User: The target is NrdH: MVVLYTTNCPRCIVLEKKLKQKGIEFEARTDFDVKEMIKKGFASAPLLEVDGEIMAFNEANQWINNN
The starting antibody Fv, numbered sequentially along each chain, is: VH: QVQLPESGPRLVKPSETLSLTCSVSGESISKDNVDWTWIRQHPGKGLEWIGNIYYTGITDYSPSLKTRLTISIDTSKNQFYLRLNSATAADTAVYYCARLGGGLDDDGIPVLLMGVWGQGTTVTVSS VL: DIVMTQSPLSLPVTPGEPASISCRSSQSLVAGDDDTFLDWYLQKPGQSPQLLIYLVSRRASGVPDRFSGSGSGTYFTLKISRVEAEDVGVYYCMQSSPTSMTFGQGTKVEIK

A model of the two together, with the target as the first chain:
């Protein structure tokens, strides 16, 4: 249950490529409001949601590396 | 071949706004997977990241400059810009624009690289 | 912010000798796999910085194999096995995570 929130920015592409190379099944979503996510205290894209828990780039990168 | 010439006034008076342009040639500035970057280098000192802009207008700013800093983009002119308000002598530097790309290297490894830099333009803040 | 600290700041060398530059980060850059966004740049006299090493140890295109990078966590090293006259300039380490980028102070390598 992995969702990648992406604007196709440089760090977004890094996470997407890592997910694919690890064979992690995920849904890519581009239909989200980056500004609204930031207002709620989340970082800008990319964001990775795993079982409802949202991670910004650094945490997401570590999660992918460990899975 | 992508090139990133910087341009703008070489002399800025204290308290005025430092304004620079980066003109992108060889590719569209409206490119996925690329952040357009400003970096500066102080006399006799090292490199300092200023900020990035993605073509959609999303920016990331250095915390130390954030309160004085605006980076903007004009996709119709294939240019992005630096404005640094309330200039002081500490803003005297060589200013570079650079291309921060995400993708795969030749071995298929995910990478985040600044492989293309402009030639740099010197800005002096002085009376 | 992550602070990157280089040592030494000045490194006079004789051509043919090895050189070693260290870079320390104020926080660990990556845990888990070997996927650390730690890069090295060389700025030759009168030129813009050029990418030398990325992901700690990977040489950029066209970079001679006398350059090597290593390290993990908070400590990283760039080595030049045999310095050549064309290797003079200022070397910078840089980290590009999380949403910011931070350079070391630079190490000036020069012929003594």
């Amino acid at each position: 249950m992995v969702v990648l929130y992406t604007t196709n920015c440089p760090r977004c592409i890094v996470l997407e490529k890592k997910l694919k190379q690890k064979g992690i099944e995920f849904e890519a979503r581009t239909d989200f409001d980056v500004k609204e996510m930031i207002k709620k205290g989340f970082a800008s894209a990319p964001l990775l949601e795993v079982d409802g828990e949202i991670m910004a780039f650094n945490e997401a990168n570590q999660w992918i590396n460990n899975n | 071949q992508v090139q990133l010439p910087e341009s703008g006034p070489r002399l800025v008076k204290p308290s005025e706004t430092l304004s620079l342009t980066c003109s992108v040639s060889g590719e569209s500035i409206s490119k996925d997977n690329v952040d357009w970057t400003w970096i500066r280098q102080h006399p006799g000192k090292g490199l300092e990241w200023i900020g990035n802009i993605y073509y959609t207008g999303i920016t990331d700013y250095s915390p130390s400059l954030k309160t004085r800093l605006t980076i903007s983009i004009d996709t119709s002119k294939n240019q992005f810009y630096l404005r640094l308000n309330s200039a002081t002598a500490a803003d005297t530097a060589v200013y570079y624009c650079a291309r921060l790309g995400g993708g795969l290297d030749d071995d298929g490894i995910p990478v985040l690289l600044m492989g293309v830099w402009g030639q740099g333009t010197t800005v002096t803040v002085s009376s | 912010d992550i602070v990157m600290t280089q040592s030494p700041l000045s490194l006079p060398v004789t051509p043919g000798e090895p050189a070693s530059i260290s870079c320390r980060s104020s926080q660990s850059l990556v845990a888990g796999d070997d996927d650390t966004f730690l890069d090295w740049y060389l700025q030759k006299p009168g030129q813009s910085p050029q990418l030398l090493i990325y992901l700690v140890s990977r040489r950029a295109s066209g970079v001679p194999d006398r350059f090597s990078g290593s390290g993990s966590g908070t400590y990283f090293t760039l080595k030049i096995s045999r310095v050549e006259a064309e290797d003079v300039g200022v070397y910078y380490c840089m980290q590009s995570s999380p949403t910011s980028m931070t350079f070391g102070q630079g190490t000036k390598v020069e012929i003594k």

Model: Every structure and outcome here is a model's prediction, and none comes from an experiment.

User: Do VH Y54->D and VH L112->Q together make this antibody a weaker binder?

Model: Yes, it is predicted to be far weaker. In the parent sequence, VH Y54 in CDR-H2 hydrogen-bonds to the backbone of target T7 and N8 and rests against T7 and C9. VH L112 in CDR-H3 lies against target P10 and R11. Both edits replace packing surface with polar groups, and the design has no reliable pose. It cannot separate their effects, and neither is kept.

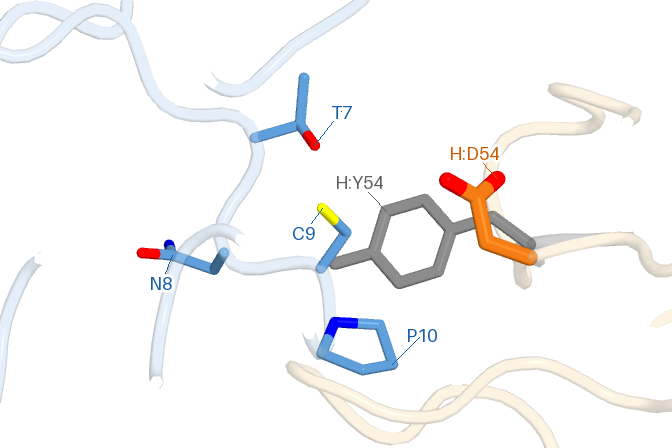
VH Y54->D is laid onto the parent's pose near target T7, N8, C9 and P10, with the old side chain gray, the new one orange and the target blue. These views use one predicted model apiece and draw its polar contacts as dashes; a bond that most other predictions lack is treated as absent in the text.

User: Judge the design with VH N33->L and VL F37->S: does binding drop?

Model: Yes, predicted binding drops sharply, and both edits are discarded. VH N33 in CDR-H1 shares a backbone hydrogen bond with target N8 and touches I13, while VL F37 in CDR-L1 covers target V14 and F57. The model cannot place the edited antibody with confidence. Serine may leave that hydrophobic patch bare, or leucine may disturb CDR-H1.

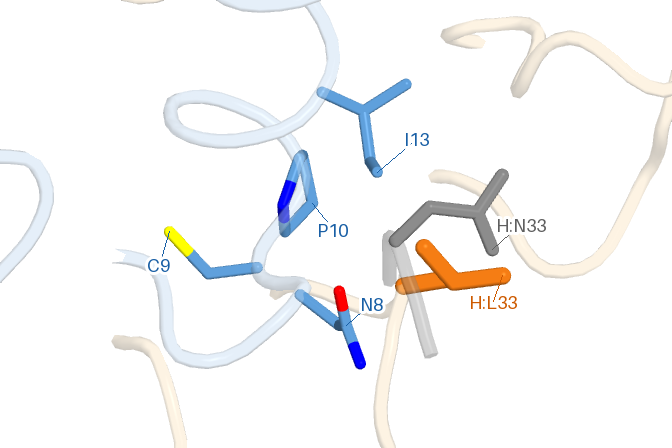
VH N33->L is shown with target N8, C9, P10 and I13.

User: If we introduced VH L112->Q alone, should we expect improvement?

Model: No, expect a steep decline, so leucine stays. No dependable pose remains to replace its contacts with target P10 and R11. The proline ring and the arginine's carbon stem probably favor a nonpolar partner. This edit suffices to explain the first design's result, leaving the effect of VH Y54->D unknown.

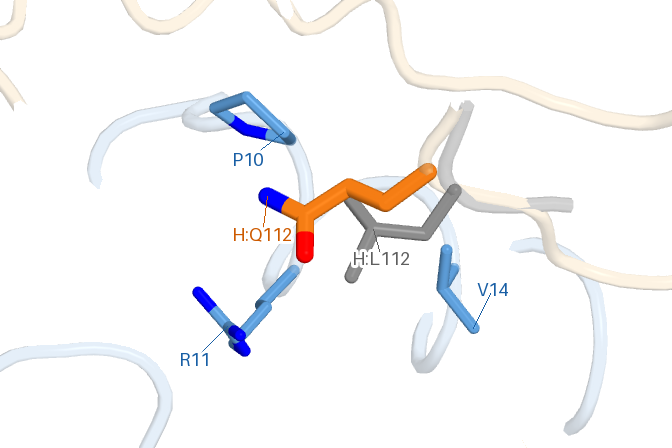
VH L112->Q is overlaid on the parent's pose beside target P10, R11 and V14.

User: Does VH G102->V weaken binding?

Model: Yes, greatly, according to the prediction, and it is dropped. This CDR-H3 glycine only grazes target P10 and I13, yet with valine the binding pose becomes uncertain. There may be no room for a side chain, or the loop may need backbone angles that glycine adopts most easily.

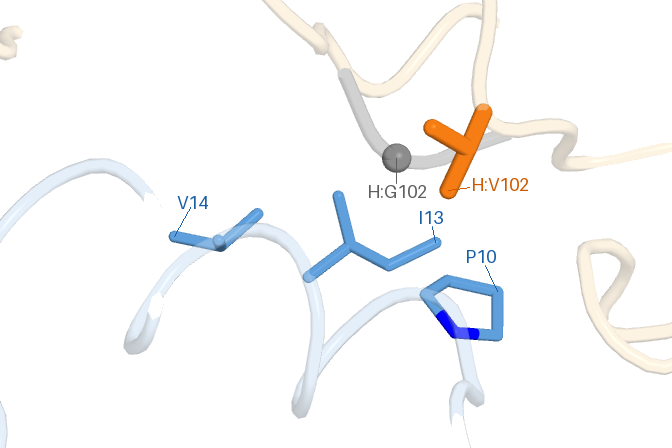
VH G102->V is shown near target P10, I13 and V14.

User: Judge VH G102->E with VL D33->I: does binding drop?

Model: Yes, computed binding falls a long way, and neither edit is kept. VL D33 in CDR-L1 has no stable contact with the target, and the design yields no trustworthy pose. Given the valine result, losing VH G102 beside target P10 and I13 is the likelier cause, although the pair does not isolate it.

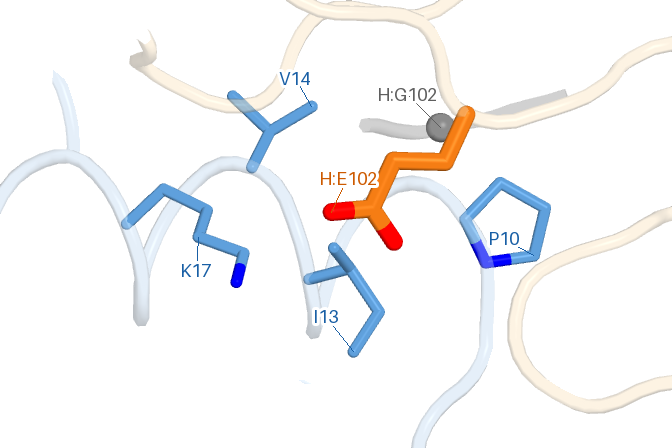
VH G102->E is placed on the parent's pose near target P10, I13, V14 and K17.

User: If we introduced VH L112->N, should we expect a better binder?

Model: No, expect a much poorer one, again without a reliable pose, so the parent sequence stands. Asparagine resembles leucine in size but is polar. That suggests target P10 and R11 need hydrophobic contact here as well as a suitable shape.

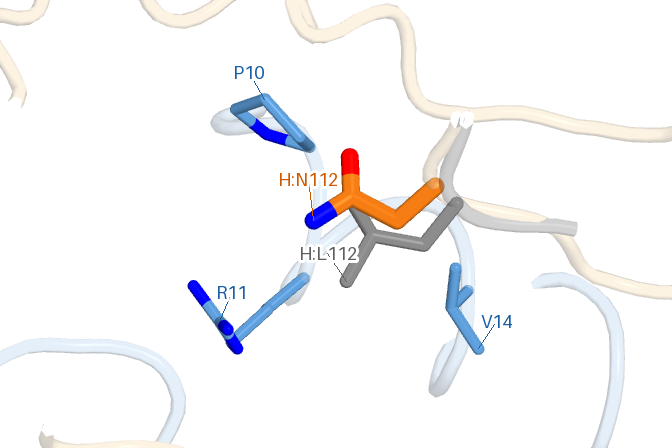
VH L112->N is overlaid on the parent's pose by target P10, R11 and V14.

User: Does VL S96->I make it a weaker binder?

Model: No, a stronger one in the prediction, and this becomes the parent sequence. Serine and isoleucine both merely brush target R11 from CDR-L3, so direct contact does not explain the gain. Elsewhere, VH D35 gains a salt bridge to R11, and VH L112 reaches target V14. The bulkier side chain may help settle the surrounding loops.

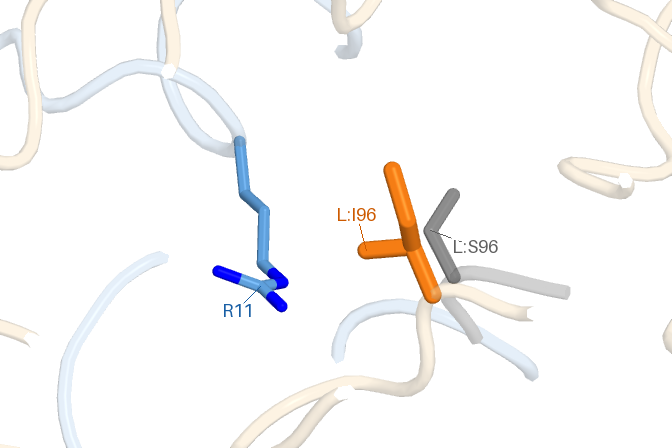
VL S96->I is shown beside target R11.

User: Judge VL A31->G with VL S97->N: does binding drop?

Model: No, predicted binding climbs, and both edits carry forward. In CDR-L1, glycine gives up alanine's faint contact with target Q62. In CDR-L3, VL N97 keeps the backbone hydrogen bond that serine makes to target R11. VL D35 gains a hydrogen bond to target N61, perhaps through a small loop adjustment, but neither edit can be credited individually.

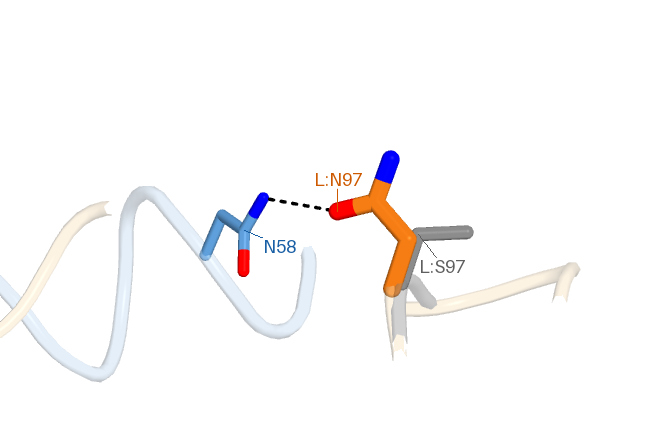
VL S97->N is shown with target N58.

User: If we introduced VL P98->N, should we expect improvement?

Model: Yes, improvement is expected, and the edit joins the parent sequence. Proline in CDR-L3 lies against target F57 and N58, and its backbone hydrogen-bonds to R11. Asparagine keeps those contacts, reaches A56, and adds hydrogen bonds to E59 and the backbone of F57 and N58. A small polar group plausibly suits the start of this target helix, where backbone groups lack partners. VH L112 also gains contact with target F57, while VL D35 loses its recent bond to N61.

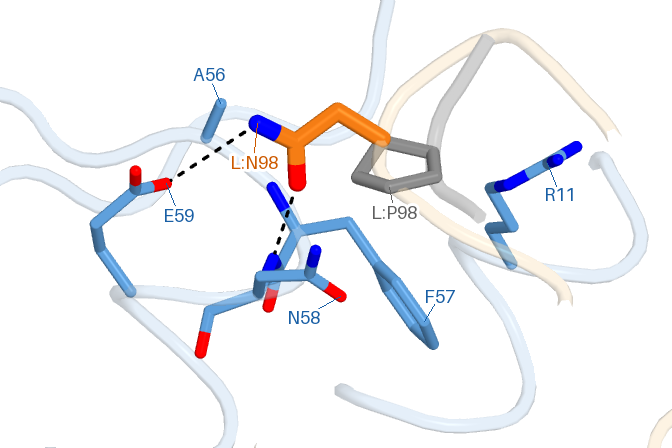
VL P98->N is shown among target R11, A56, F57, N58 and E59.

User: Does VL N98->D weaken binding?

Model: No, predicted binding is about the same, and asparagine stays. Aspartate retains the bonds to target R11 and the N58 backbone, and still touches N58, but loses the contacts with A56, F57 and E59. Those may therefore be dispensable, with the shared bond to N58 or the removal of proline mattering more.

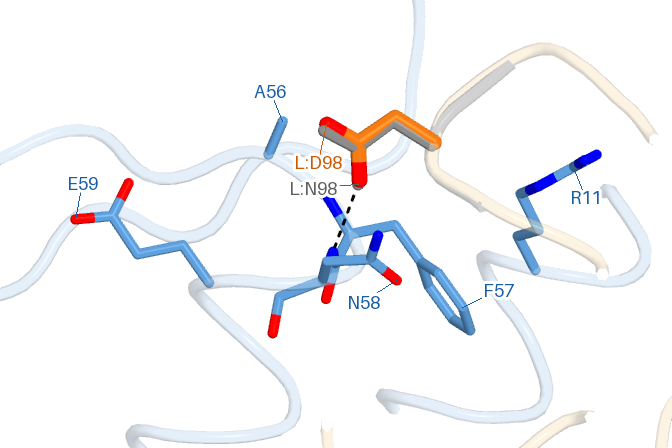
VL N98->D is shown with target R11, A56, F57, N58 and E59.

User: Judge VH L112->G: does binding drop?

Model: Yes, it drops heavily in the model, so the edit is discarded. Leucine now contacts target P10, R11, V14 and F57, and with glycine no convincing pose emerges. Removing the side chain probably leaves a cavity in this largely hydrophobic patch.

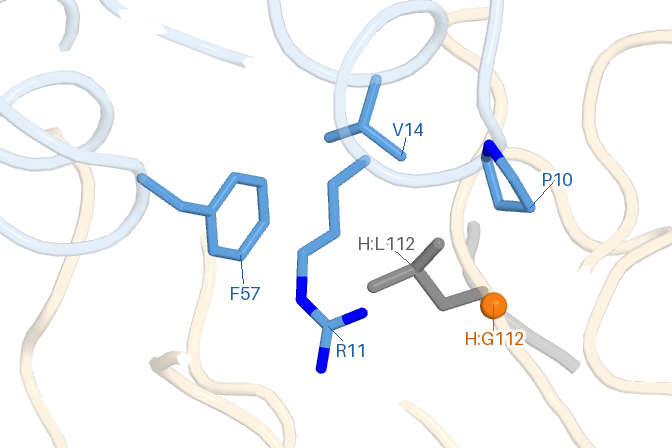
VH L112->G is laid onto the parent's pose amid target P10, R11, V14 and F57.

User: If we introduced VH D35->L, should we expect improvement?

Model: No, expect a large decline, so aspartate stays. From CDR-H1 it touches target P10 and forms the salt bridge with R11. The leucine design cannot be placed reliably, possibly because it leaves the arginine's positive charge against a nonpolar side chain.

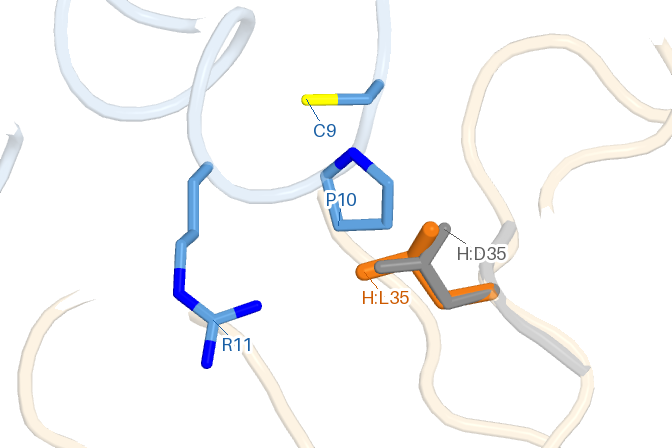
VH D35->L is overlaid on the parent's pose near target C9, P10 and R11.

User: Does VH L112->Y make it a weaker binder?

Model: Yes, a far weaker one by prediction, with no dependable pose, and it is not kept. Tyrosine offers ample packing surface, but its rigid ring and hydroxyl may not fit among target P10, R11, V14 and F57. With the glutamine, asparagine and glycine results, this suggests the site selects for both size and hydrophobicity.

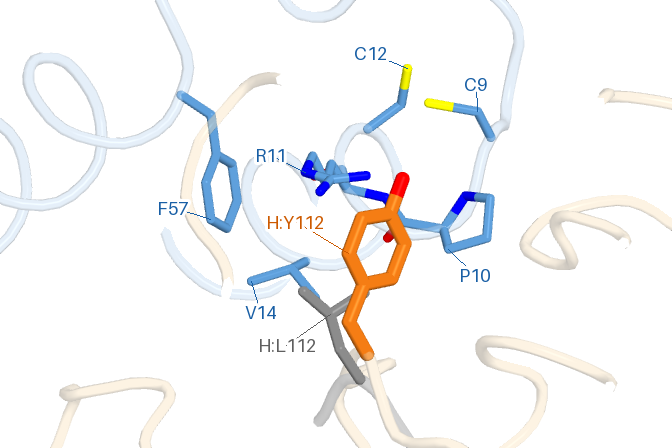
VH L112->Y is placed on the parent's pose among target P10, R11, V14 and F57.

User: Judge VL V30->L: does binding drop?

Model: No, computed binding holds roughly steady, and valine is retained. Both side chains rest against target N58 and Q62 from CDR-L1. The extra carbon finds no new partner, and this polar surface seems to accept either.

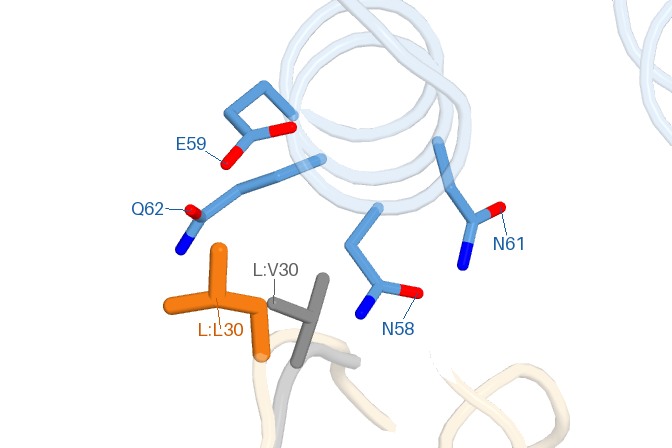
VL V30->L is shown beside target N58, E59, N61 and Q62.

User: If we introduced VL D35->E, should we expect improvement?

Model: No, expect no meaningful change, so the parent sequence stands. In it, this CDR-L1 aspartate forms a salt bridge with target K18 and hydrogen-bonds to N65, while its backbone bonds to N61. Glutamate keeps both hydrogen bonds and lies against N65, but loses the salt bridge. Either the new contact compensates or the bridge contributes little.

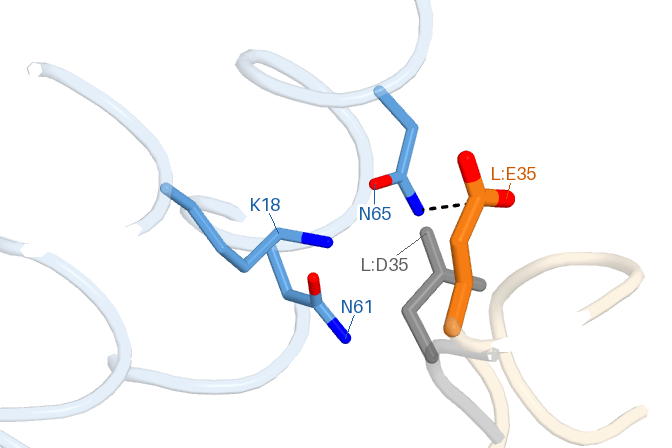
VL D35->E is shown with target K18, N61 and N65.

User: Which design is best overall?

Model: The one carrying VL A31->G, S96->I, S97->N and P98->N, with VH unchanged. It has a confidently modelled interface and is predicted to bind far better than the start.

Its sequence is: VH: QVQLPESGPRLVKPSETLSLTCSVSGESISKDNVDWTWIRQHPGKGLEWIGNIYYTGITDYSPSLKTRLTISIDTSKNQFYLRLNSATAADTAVYYCARLGGGLDDDGIPVLLMGVWGQGTTVTVSS VL: DIVMTQSPLSLPVTPGEPASISCRSSQSLVGGDDDTFLDWYLQKPGQSPQLLIYLVSRRASGVPDRFSGSGSGTYFTLKISRVEAEDVGVYYCMQINNTSMTFGQGTKVEIK

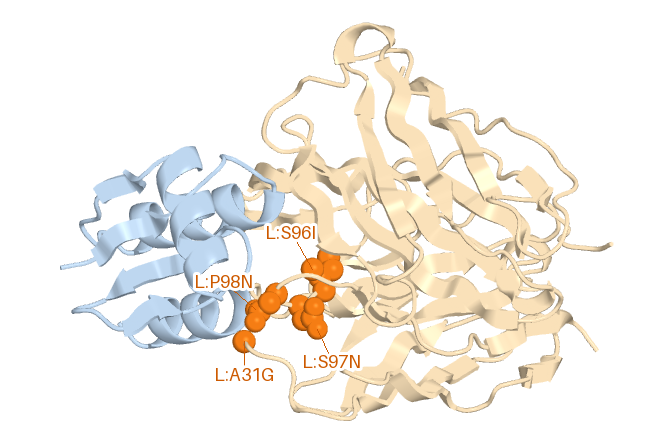
The whole final complex shows the target in pale blue, the binder in pale orange and the changed side chains as orange spheres.

User: What does NrdH want from a binder?

Model: The predictions favor a medium-sized aliphatic side chain, VH L112, against target P10, R11, V14 and F57. They favor an acid, VH D35, paired with R11, which also bonds to the CDR-L3 backbone. VL 98 does best with asparagine or aspartate facing the target N58 backbone, and VL 96 prefers isoleucine to serine. VL 30 accepts valine or leucine, and VL 35 either acid.

VH Y54, VH N33 and VL F37 contribute modelled contacts but are edited only in pairs, so their individual needs remain uncertain. VH P110, spanning target V14, K17, K18 and Q21, is untested.

The predictions argue against polar residues, tyrosine or glycine at VH 112, against a hydrophobic replacement for VH D35, and against adding a side chain at VH G102.